# Swapping residues in a minibinder for a MaoC-like protein

The target is a MaoC-like domain-containing protein from Planococcaceae.

Target sequence: MIELPTIIKNPIAPIDLVKYSGASGDFNEIHTVPAVAQSQGLSGIIVHGMFVMGWAAAAIEEWFPNQQLKSLSVRFQAVTHTETVLKITGTMLTENEGEVWIEDNQGNSKLKGAFVLKDSQK

Starting binder sequence: QNIDEVLSFETRNVIVIIYWNKKGKLVIIIYDKKTGKIERKELDKKPKSFFALLIELSPLFENYLILKR

Computed backbone of the complex, before any changes:
């Protein structure tokens, strides 16, 4: 088991969610309109799930910039609100297989995943 | 830049599996954990990276990913 370098992300601002909605076409108002999020039982707007999964994938690419992902499987465990500092950690279990976690600065898990890297061709 | 990968994610309510079949089509399998029903979609998508793929797929899965803690 090899621990990977911790990656800390800047807090996600509401403008970042507007930008992601525009880029993705995912215009669900729970991401951009606080009153809508609150009407659905959330304390405020939440980050798109695919945004958070994308950060897991990007962290793996940062850890292994010369390799390619073969697979990434994640379990979403909690929503992420704006202004949350996220910590991304991981371990390698074998030469090509590893795990990734995303937590807030209070230790609340947002996502856990397993990944496989493609074999290096040299 | 082709993607030769398998992606999956799981929430409380669904399991989603995303892969390319041998015809080069993006296949999306959605398994509803409560009912056991399976939905299958095929798309012509050639994103440049995992990140780009996740952006393109976000609207498709928004209702599955909204669920609270």
């Amino acid at each position: 088991m090899i621990e990977l370098p911790t990656i800390i992300k800047n807090p996600i601002a509401p403008i970042d969610l507007v930008k992601y909605s525009g880029a993705s076409g995912d215009f669900n108002e729970i991401h951009t309109v606080p009153a809508v999020a609150q009407s659905q039982g959330l304390s405020g707007i939440i980050v798109h799930g695919m945004f958070v999964m994308g950060w897991a994938a990007a962290a793996i690419e940062e850890w292994f910039p010369n390799q390619q992902l073969k697979s990434l499987s994640v379990r979403f465990q909690a929503v992420t609100h704006t202004e949350t500092v996220l910590k991304i950690t991981g371990t390698m279990l074998t030469e090509n297989e590893g795990e990734v976690w995303i937590e807030d600065n209070q230790g609340n898990s947002k996502l856990k995943g397993a990944f496989v890297l493609k074999d290096s061709q040299k | 830049q082709n993607i030769d990968e398998v992606l999956s994610f799981e929430t409380r309510n669904v399991i989603v599996i995303i892969y390319w079949n041998k015809k080069g089509k993006l296949v999306i399998i959605i398994y509803d954990k409560k009912t056991g029903k399976i939905e299958r979609k095929e798309l012509d998508k050639k994103p440049k990276s995992f990140f780009a793929l996740l952006i393109e797929l976000s609207p498709l899965f928004e209702n599955y990913l909204i669920l609270k803690r």

All structures and binding effects here are computed predictions, not measurements.

## Design 1

Phe9, on the binder's first strand, rests against target Met50, Met53 and Phe76. Claim: the F9A variant is predicted to bind better than the starting design. Agree or disagree?

Result: Disagree; predicted binding is worse. Ala9 only grazes those residues and target Val74, probably leaving a hydrophobic hollow unfilled. The starting sequence remains the working design.

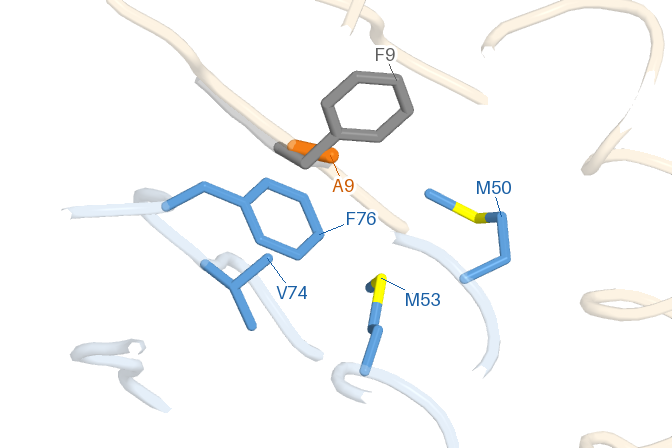
F9A beside target Met50, Met53, Val74 and Phe76, with the old side chain gray, the new one orange and target residues blue. Here and below, any dashes link polar atoms that lie close in one sampled model; the description keeps to bonds found in a majority of the models.

## Design 2

Phe50, in the binder's helix, touches target Leu69. Is the F50Q variant predicted to strengthen or weaken binding?

Result: Neither; predicted binding stays about the same. Gln50 still reaches target Leu69, so this contact seems not to need an aromatic ring. The swap is not kept.

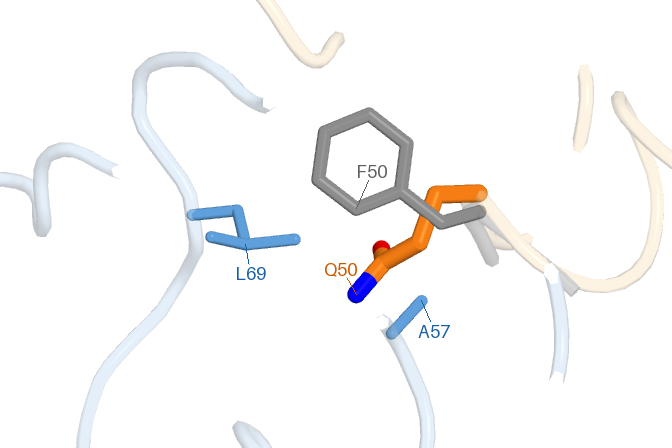
F50Q with target Ala57 and Leu69.

## Design 3

Glu10, on the binder's first strand, makes backbone hydrogen bonds with target Val74 and Phe76 and a salt bridge with target Arg75. Say whether E10P hurts or helps predicted binding.

Result: It hurts badly, and the binder can no longer be placed with confidence. Proline has neither a backbone NH nor a negative charge, so it likely disrupts both strand pairing and salt bridge. Glu10 stays.

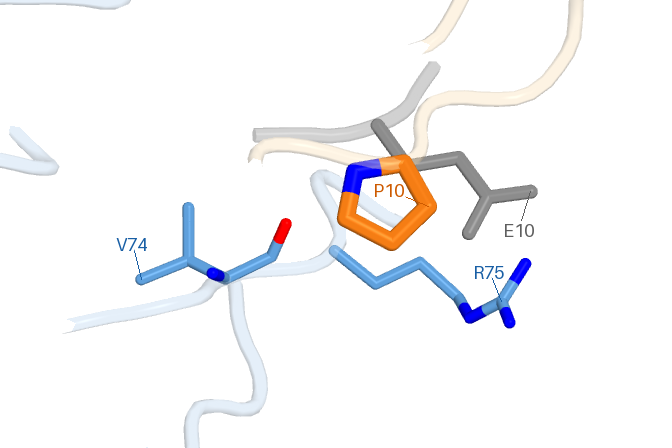
E10P, overlaid on the earlier design's pose, with target Val74 and Arg75.

## Design 4

The binder's strand residue Leu7 touches target Leu72. Its helix residue Glu62 meets target Asn28 and Asp26, the latter a like charge. Would L7E with E62L help or hurt the predicted interaction?

Result: Hurt, by a wide margin, leaving no reliable binding pose. A charge against a leucine may be costly, as may losing a polar group near target Asn28, but the effects cannot be separated. Both swaps are dropped.

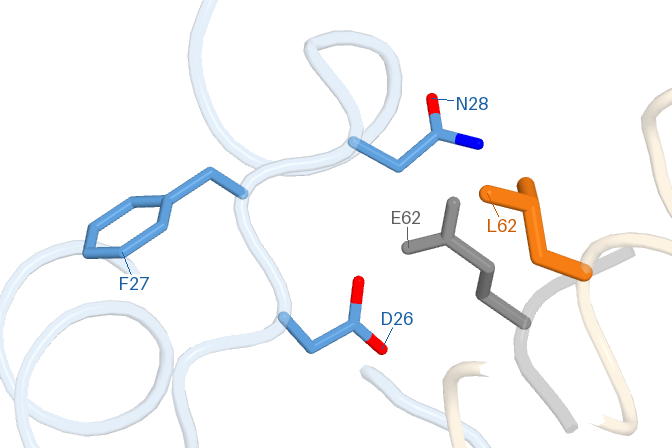
E62L, overlaid on the earlier design's pose, with target Asp26, Phe27 and Asn28.

## Design 5

Leu65, in a binder loop, lies against target Gly49, Met50 and Phe76. Determine whether predicted binding rises after L65H.

Result: Yes, it rises. His65 sits against target Ile30 and Ile46 instead, and binder Glu62 gains a backbone hydrogen bond to target Asn28. The more polar ring may let the loop settle in a better position. This becomes the working design.

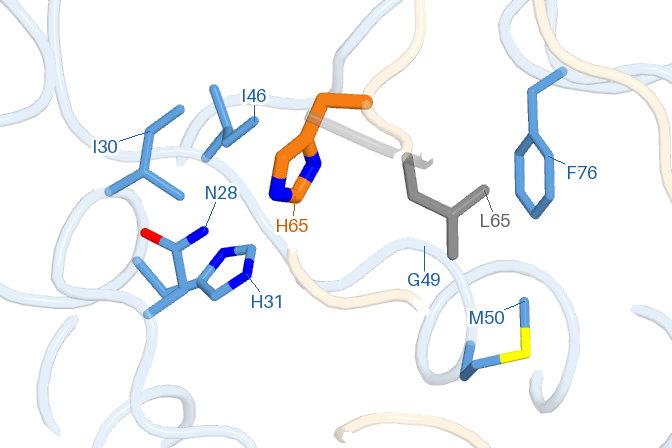
L65H with target Asn28, Ile30, His31, Ile46, Gly49, Met50 and Phe76.

## Design 6

Lys33, in a binder loop, sits near the like charge of target Arg75. Claim: the K33F variant is predicted to bind better than the working design. Agree or disagree?

Result: Disagree; it is predicted to bind worse. The repulsion goes, but Phe33 finds no lasting partner on the target. The contacts do not explain the loss, though an exposed hydrophobic ring may suit the loop poorly. Lys33 stays.

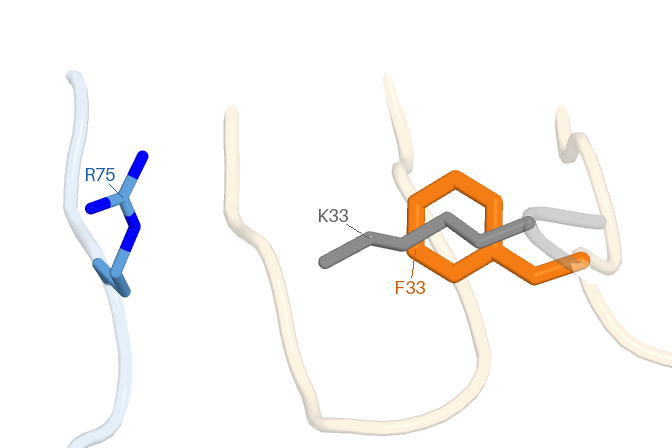
K33F with target Arg75.

## Design 7

Binder Phe9 and the helix residue Leu54 both press on target Met50 and Met53, and Phe9 also reaches target Phe76. Is the variant with F9I and L54I predicted to strengthen or weaken binding?

Result: Predicted to weaken it. Ile54 adds a contact with target Gly54, but Ile9 retains only target Met53. Given F9A, the missing ring is the likelier cause, although neither swap is tested alone. Neither is kept.

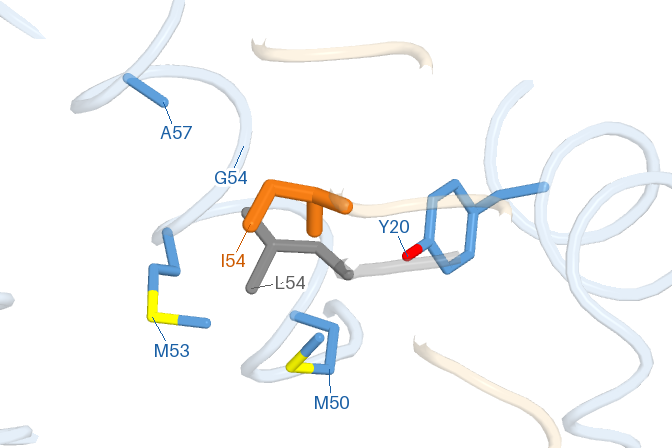
L54I with target Tyr20, Met50, Met53, Gly54 and Ala57.

## Design 8

In the working design, Leu7 touches target Met53. Its strand neighbor Ser8 pairs its backbone with target Leu72 and Val74 and hydrogen-bonds to target Ser73. Say whether L7M with S8E hurts or helps predicted binding.

Result: The pair hurts. Met7 and Glu8 preserve all these contacts, and Glu8 also leans on target Ser73, so the contacts offer no clear reason. The working design is unchanged.

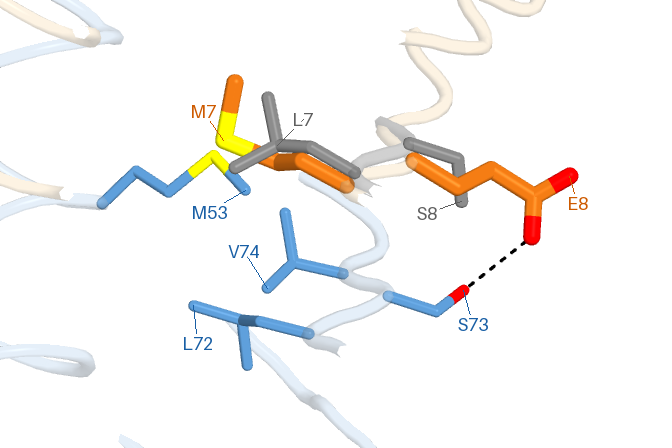
L7M and S8E with target Met53, Leu72, Ser73 and Val74.

## Design 9

Val6, on the binder's first strand, hydrogen-bonds to the backbone of target Leu72. Would V6I help or hurt the predicted interaction?

Result: Neither, really. Ile6 keeps that bond and adds one to the backbone of target Lys70. Both residues are β-branched and suit a strand, which may be enough where the backbone makes the contact. Val6 stays.

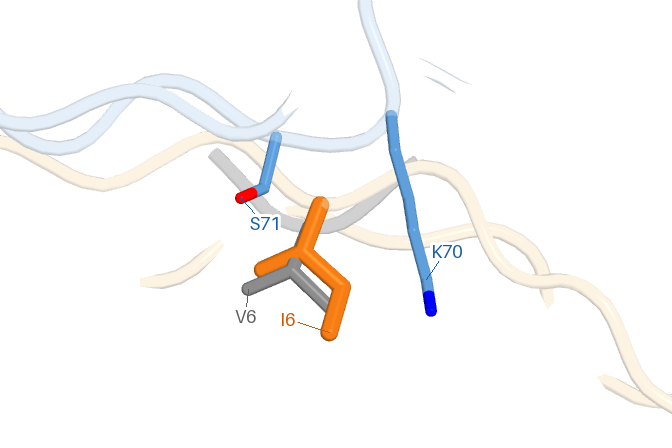
V6I with target Lys70 and Ser71.

## Design 10

In the binder's helix, Phe51 only brushes target Gly54, while Leu54 rests on target Met50 and Met53. Determine whether predicted binding rises after F51R with L54I.

Result: Yes, it rises. Arg51 lies along target Ala58 and Glu61 and forms a salt bridge with the glutamate. Ile54 keeps both methionines and adds target Gly54. Elsewhere, binder Phe50 gains target Lys70 and Ser71, and binder Phe61 gains target Gly49. Charge pairing and a closer helix fit could both contribute. The two swaps join L65H in the working design.

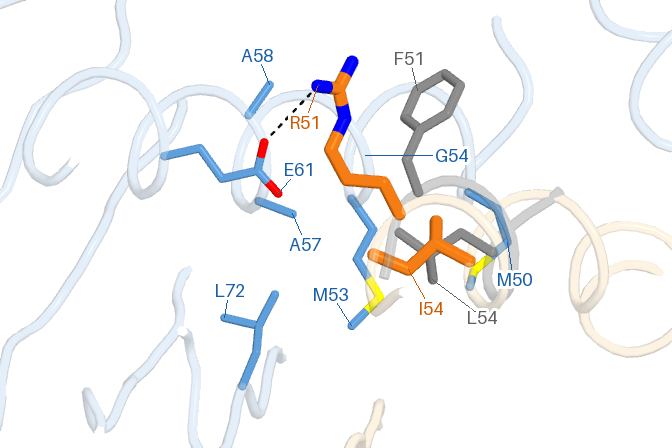
F51R and L54I with target Met50, Met53, Gly54, Ala57, Ala58, Glu61 and Leu72.

## Design 11

Trp20, on the binder's second strand, has no consistent target contact, while binder Ile54 touches target Met50, Met53 and Gly54. Claim: the variant with W20Y and I54L is predicted to bind better than the working design. Agree or disagree?

Result: Disagree; predicted binding is worse. Leu54 loses target Gly54, and binder Arg51 and Phe61 fit less closely against the target. Isoleucine may seat the helix better, but Tyr20, also clear of the target, could unsettle the binder's own fold. Both swaps are dropped.

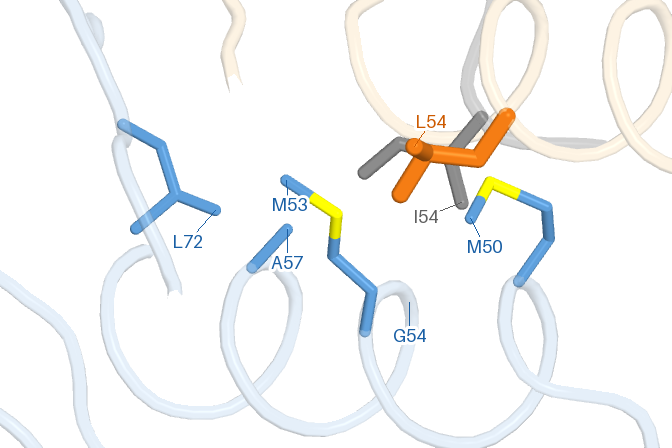
I54L with target Met50, Met53, Gly54, Ala57 and Leu72.

## Design 12

Glu5, on the binder's first strand, forms a salt bridge with target Lys118. Is the E5P variant predicted to strengthen or weaken binding?

Result: Predicted to weaken it. Pro5 merely skims target Lys70 and Ser71. The lost salt bridge is a plausible cause, and proline may also distort the strand. Glu5 stays.

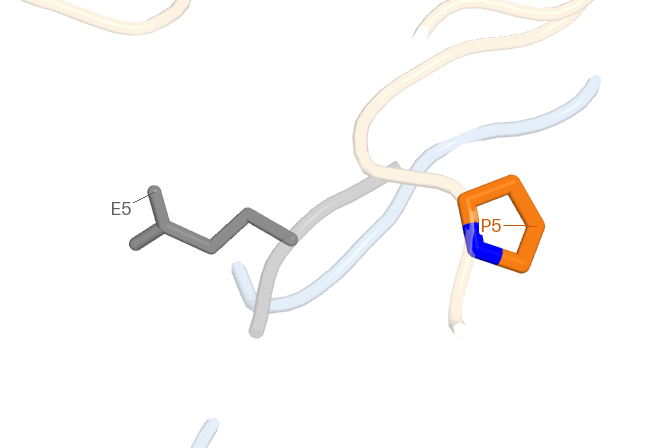
E5P, with the old binder overlaid on the new pose and no target residue near enough to draw.

## Design 13

Ser58, in the binder's helix, hydrogen-bonds to target Asp26 and touches target Met50. Say whether S58T hurts or helps predicted binding.

Result: It hurts. Thr58 adds contacts with target Tyr20 and Ser24, but its hydrogen bond goes to Tyr20 instead of Asp26. Binder Phe61 also loses target Gly49 and Phe76. The extra methyl group probably crowds the site and nudges the helix. Ser58 stays.

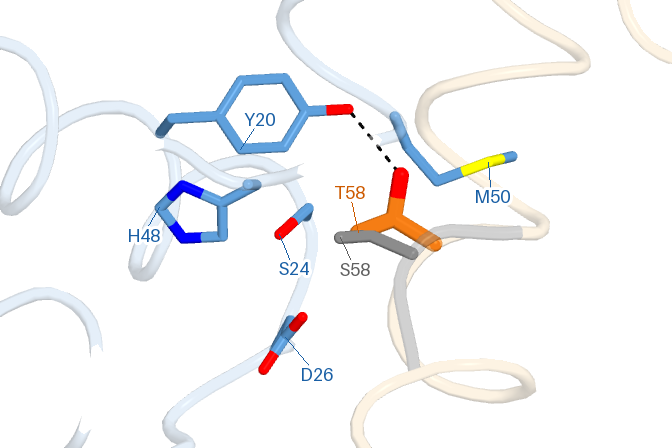
S58T with target Tyr20, Ser24, Asp26, His48 and Met50.

## Design 14

Binder Glu10 pairs with the backbone of target Val74 and Phe76 and forms a salt bridge with target Arg75. Would E10D help or hurt the predicted interaction?

Result: Hurt, severely. Asp10 keeps these contacts, yet farther along the strand binder Glu5 no longer rests on target Lys118, and binder Val6 loses its backbone bond to target Lys70. Perhaps the shorter side chain pulls the strand askew to reach the arginine; aspartate also favors strands less. The swap is dropped.

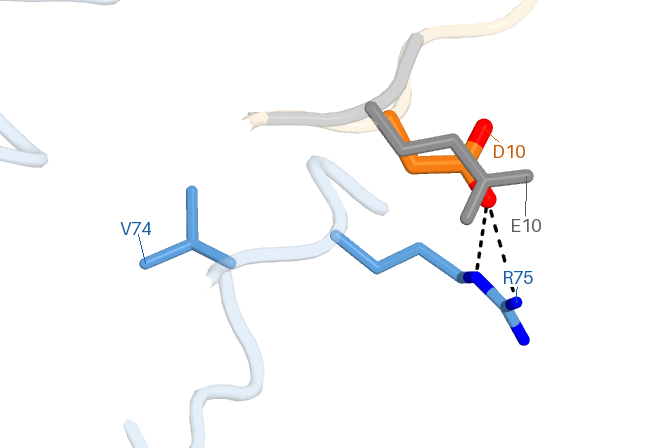
E10D with target Val74 and Arg75.

## Design 15

Binder Ser8 hydrogen-bonds to target Leu72, Ser73 and Val74, while Ile55 in the binder's helix touches target Ser24. Determine whether predicted binding rises after S8E with I55L.

Result: No, it stays about flat. Glu8 retains the hydrogen bonds, and Leu55 spreads onto target Tyr20 and Ala23. Either both swaps are tolerated or their effects cancel. The first reading would point to L7M as the problem in Design 8. Neither swap is kept.

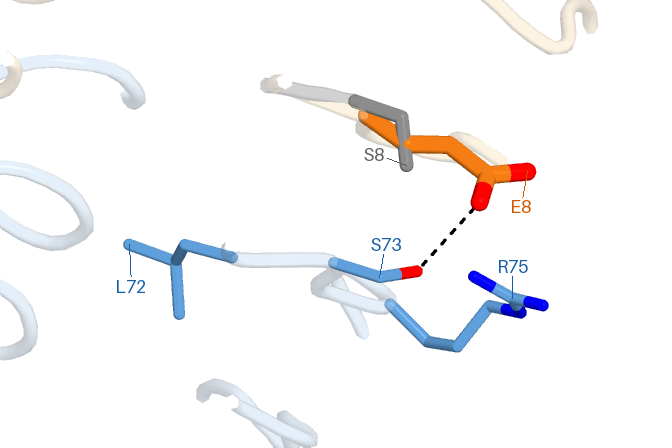
S8E with target Leu72, Ser73 and Arg75.

## Design 16

Arg51, in the binder's helix, touches target Ala58 and forms a salt bridge with target Glu61. Claim: the R51Q variant is predicted to bind better than the working design. Agree or disagree?

Result: Disagree; it is predicted to bind worse. Gln51 reaches only target Ala58, and binder Phe61 loses target Gly49, Met50 and Phe76. This single swap shows that Arg51 matters in the prediction, probably because its long, charged side chain anchors the helix. Arg51 stays.

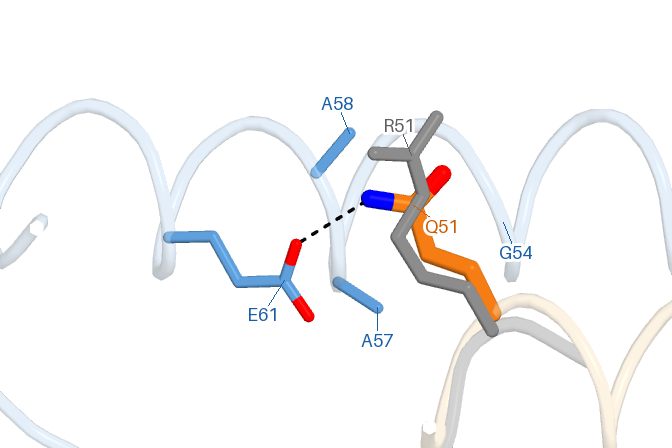
R51Q with target Gly54, Ala57, Ala58 and Glu61.

## Design 17

Binder Glu10 engages target Val74, Arg75 and Phe76, and binder Ile55 touches target Ser24. Is the variant with E10D and I55L predicted to strengthen or weaken binding?

Result: Predicted to weaken it greatly. Asp10 holds its local contacts and Leu55 adds target Tyr20 and Ala23, but the binder's strand loses its links to target Lys118 and Lys70. E10D alone produces a similar loss, making it the likely cause. Neither swap is kept.

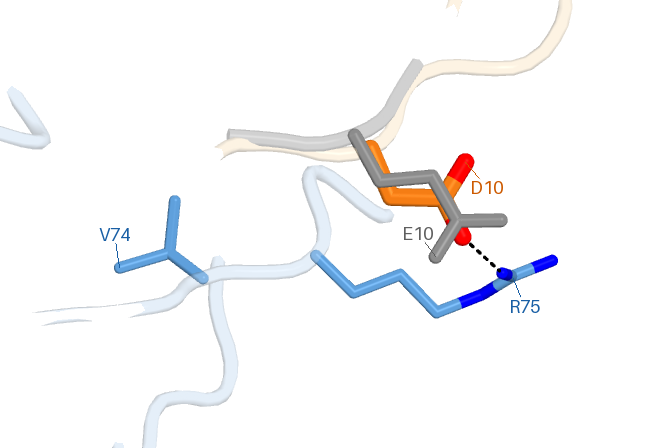
E10D with target Val74 and Arg75.

## Design 18

Binder Val6 now pairs with the backbone of target Lys70 and Leu72, while binder Glu10 engages target Val74, Arg75 and Phe76. Say whether V6I with E10D hurts or helps predicted binding.

Result: The pair hurts, though less than E10D alone. Asp10 keeps its contacts, Ile6 bonds only to target Leu72, and binder Glu5 loses its salt bridge with target Lys118. Aspartate again seems to disturb the strand, and the contacts do not explain the milder loss. Both swaps are dropped.

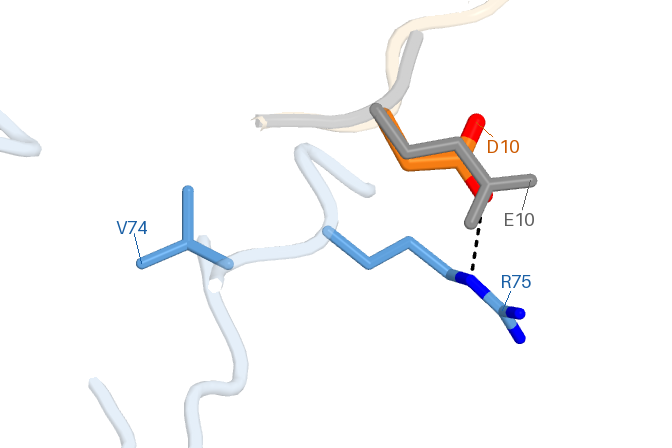
E10D with target Val74 and Arg75.

## The final design and what the target wants

The best overall is Design 10, which carries F51R, L54I and L65H and is predicted to bind far better than the start, with a confidently modelled interface.

Final binder sequence: QNIDEVLSFETRNVIVIIYWNKKGKLVIIIYDKKTGKIERKELDKKPKSFRALIIELSPLFENYHILKR

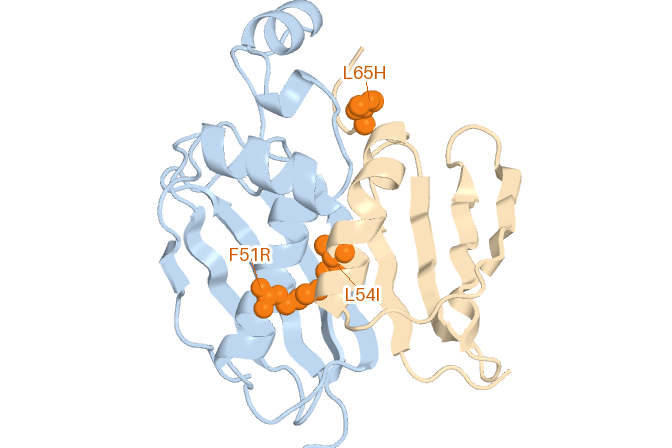
The whole final complex, with the target pale blue, the binder pale orange and side chains that differ from the start as orange spheres.

The predictions favor a binder strand that pairs with the target's backbone from Lys70 to Phe76 through binder positions 6, 8 and 10. Glutamates at 5 and 10 meet target Lys118 and Arg75. Between them, position 9 prefers a large aromatic side chain against target Met50, Met53 and Phe76, and leucine at 7 is the safest choice tried.

On the binder's helix, they favor arginine at 51 for target Glu61, a small serine at 58 for target Asp26 and, less certainly, isoleucine at 54. Binder Phe61 covers target Gly49, Met50 and Phe76, while binder Glu62 hydrogen-bonds to target Asn28 and His31. In the following loop, histidine at 65 is preferred to leucine, although it has no steady target contact in the final model. Positions 6 and 50 tolerated the swaps tried there singly.

The predictions argue against proline at 5 or 10, aspartate at 10, a smaller side chain at 9, threonine at 58 and phenylalanine at 33. Extra contacts at one position are no guarantee of better predicted binding, especially when the strand or helix loosens elsewhere.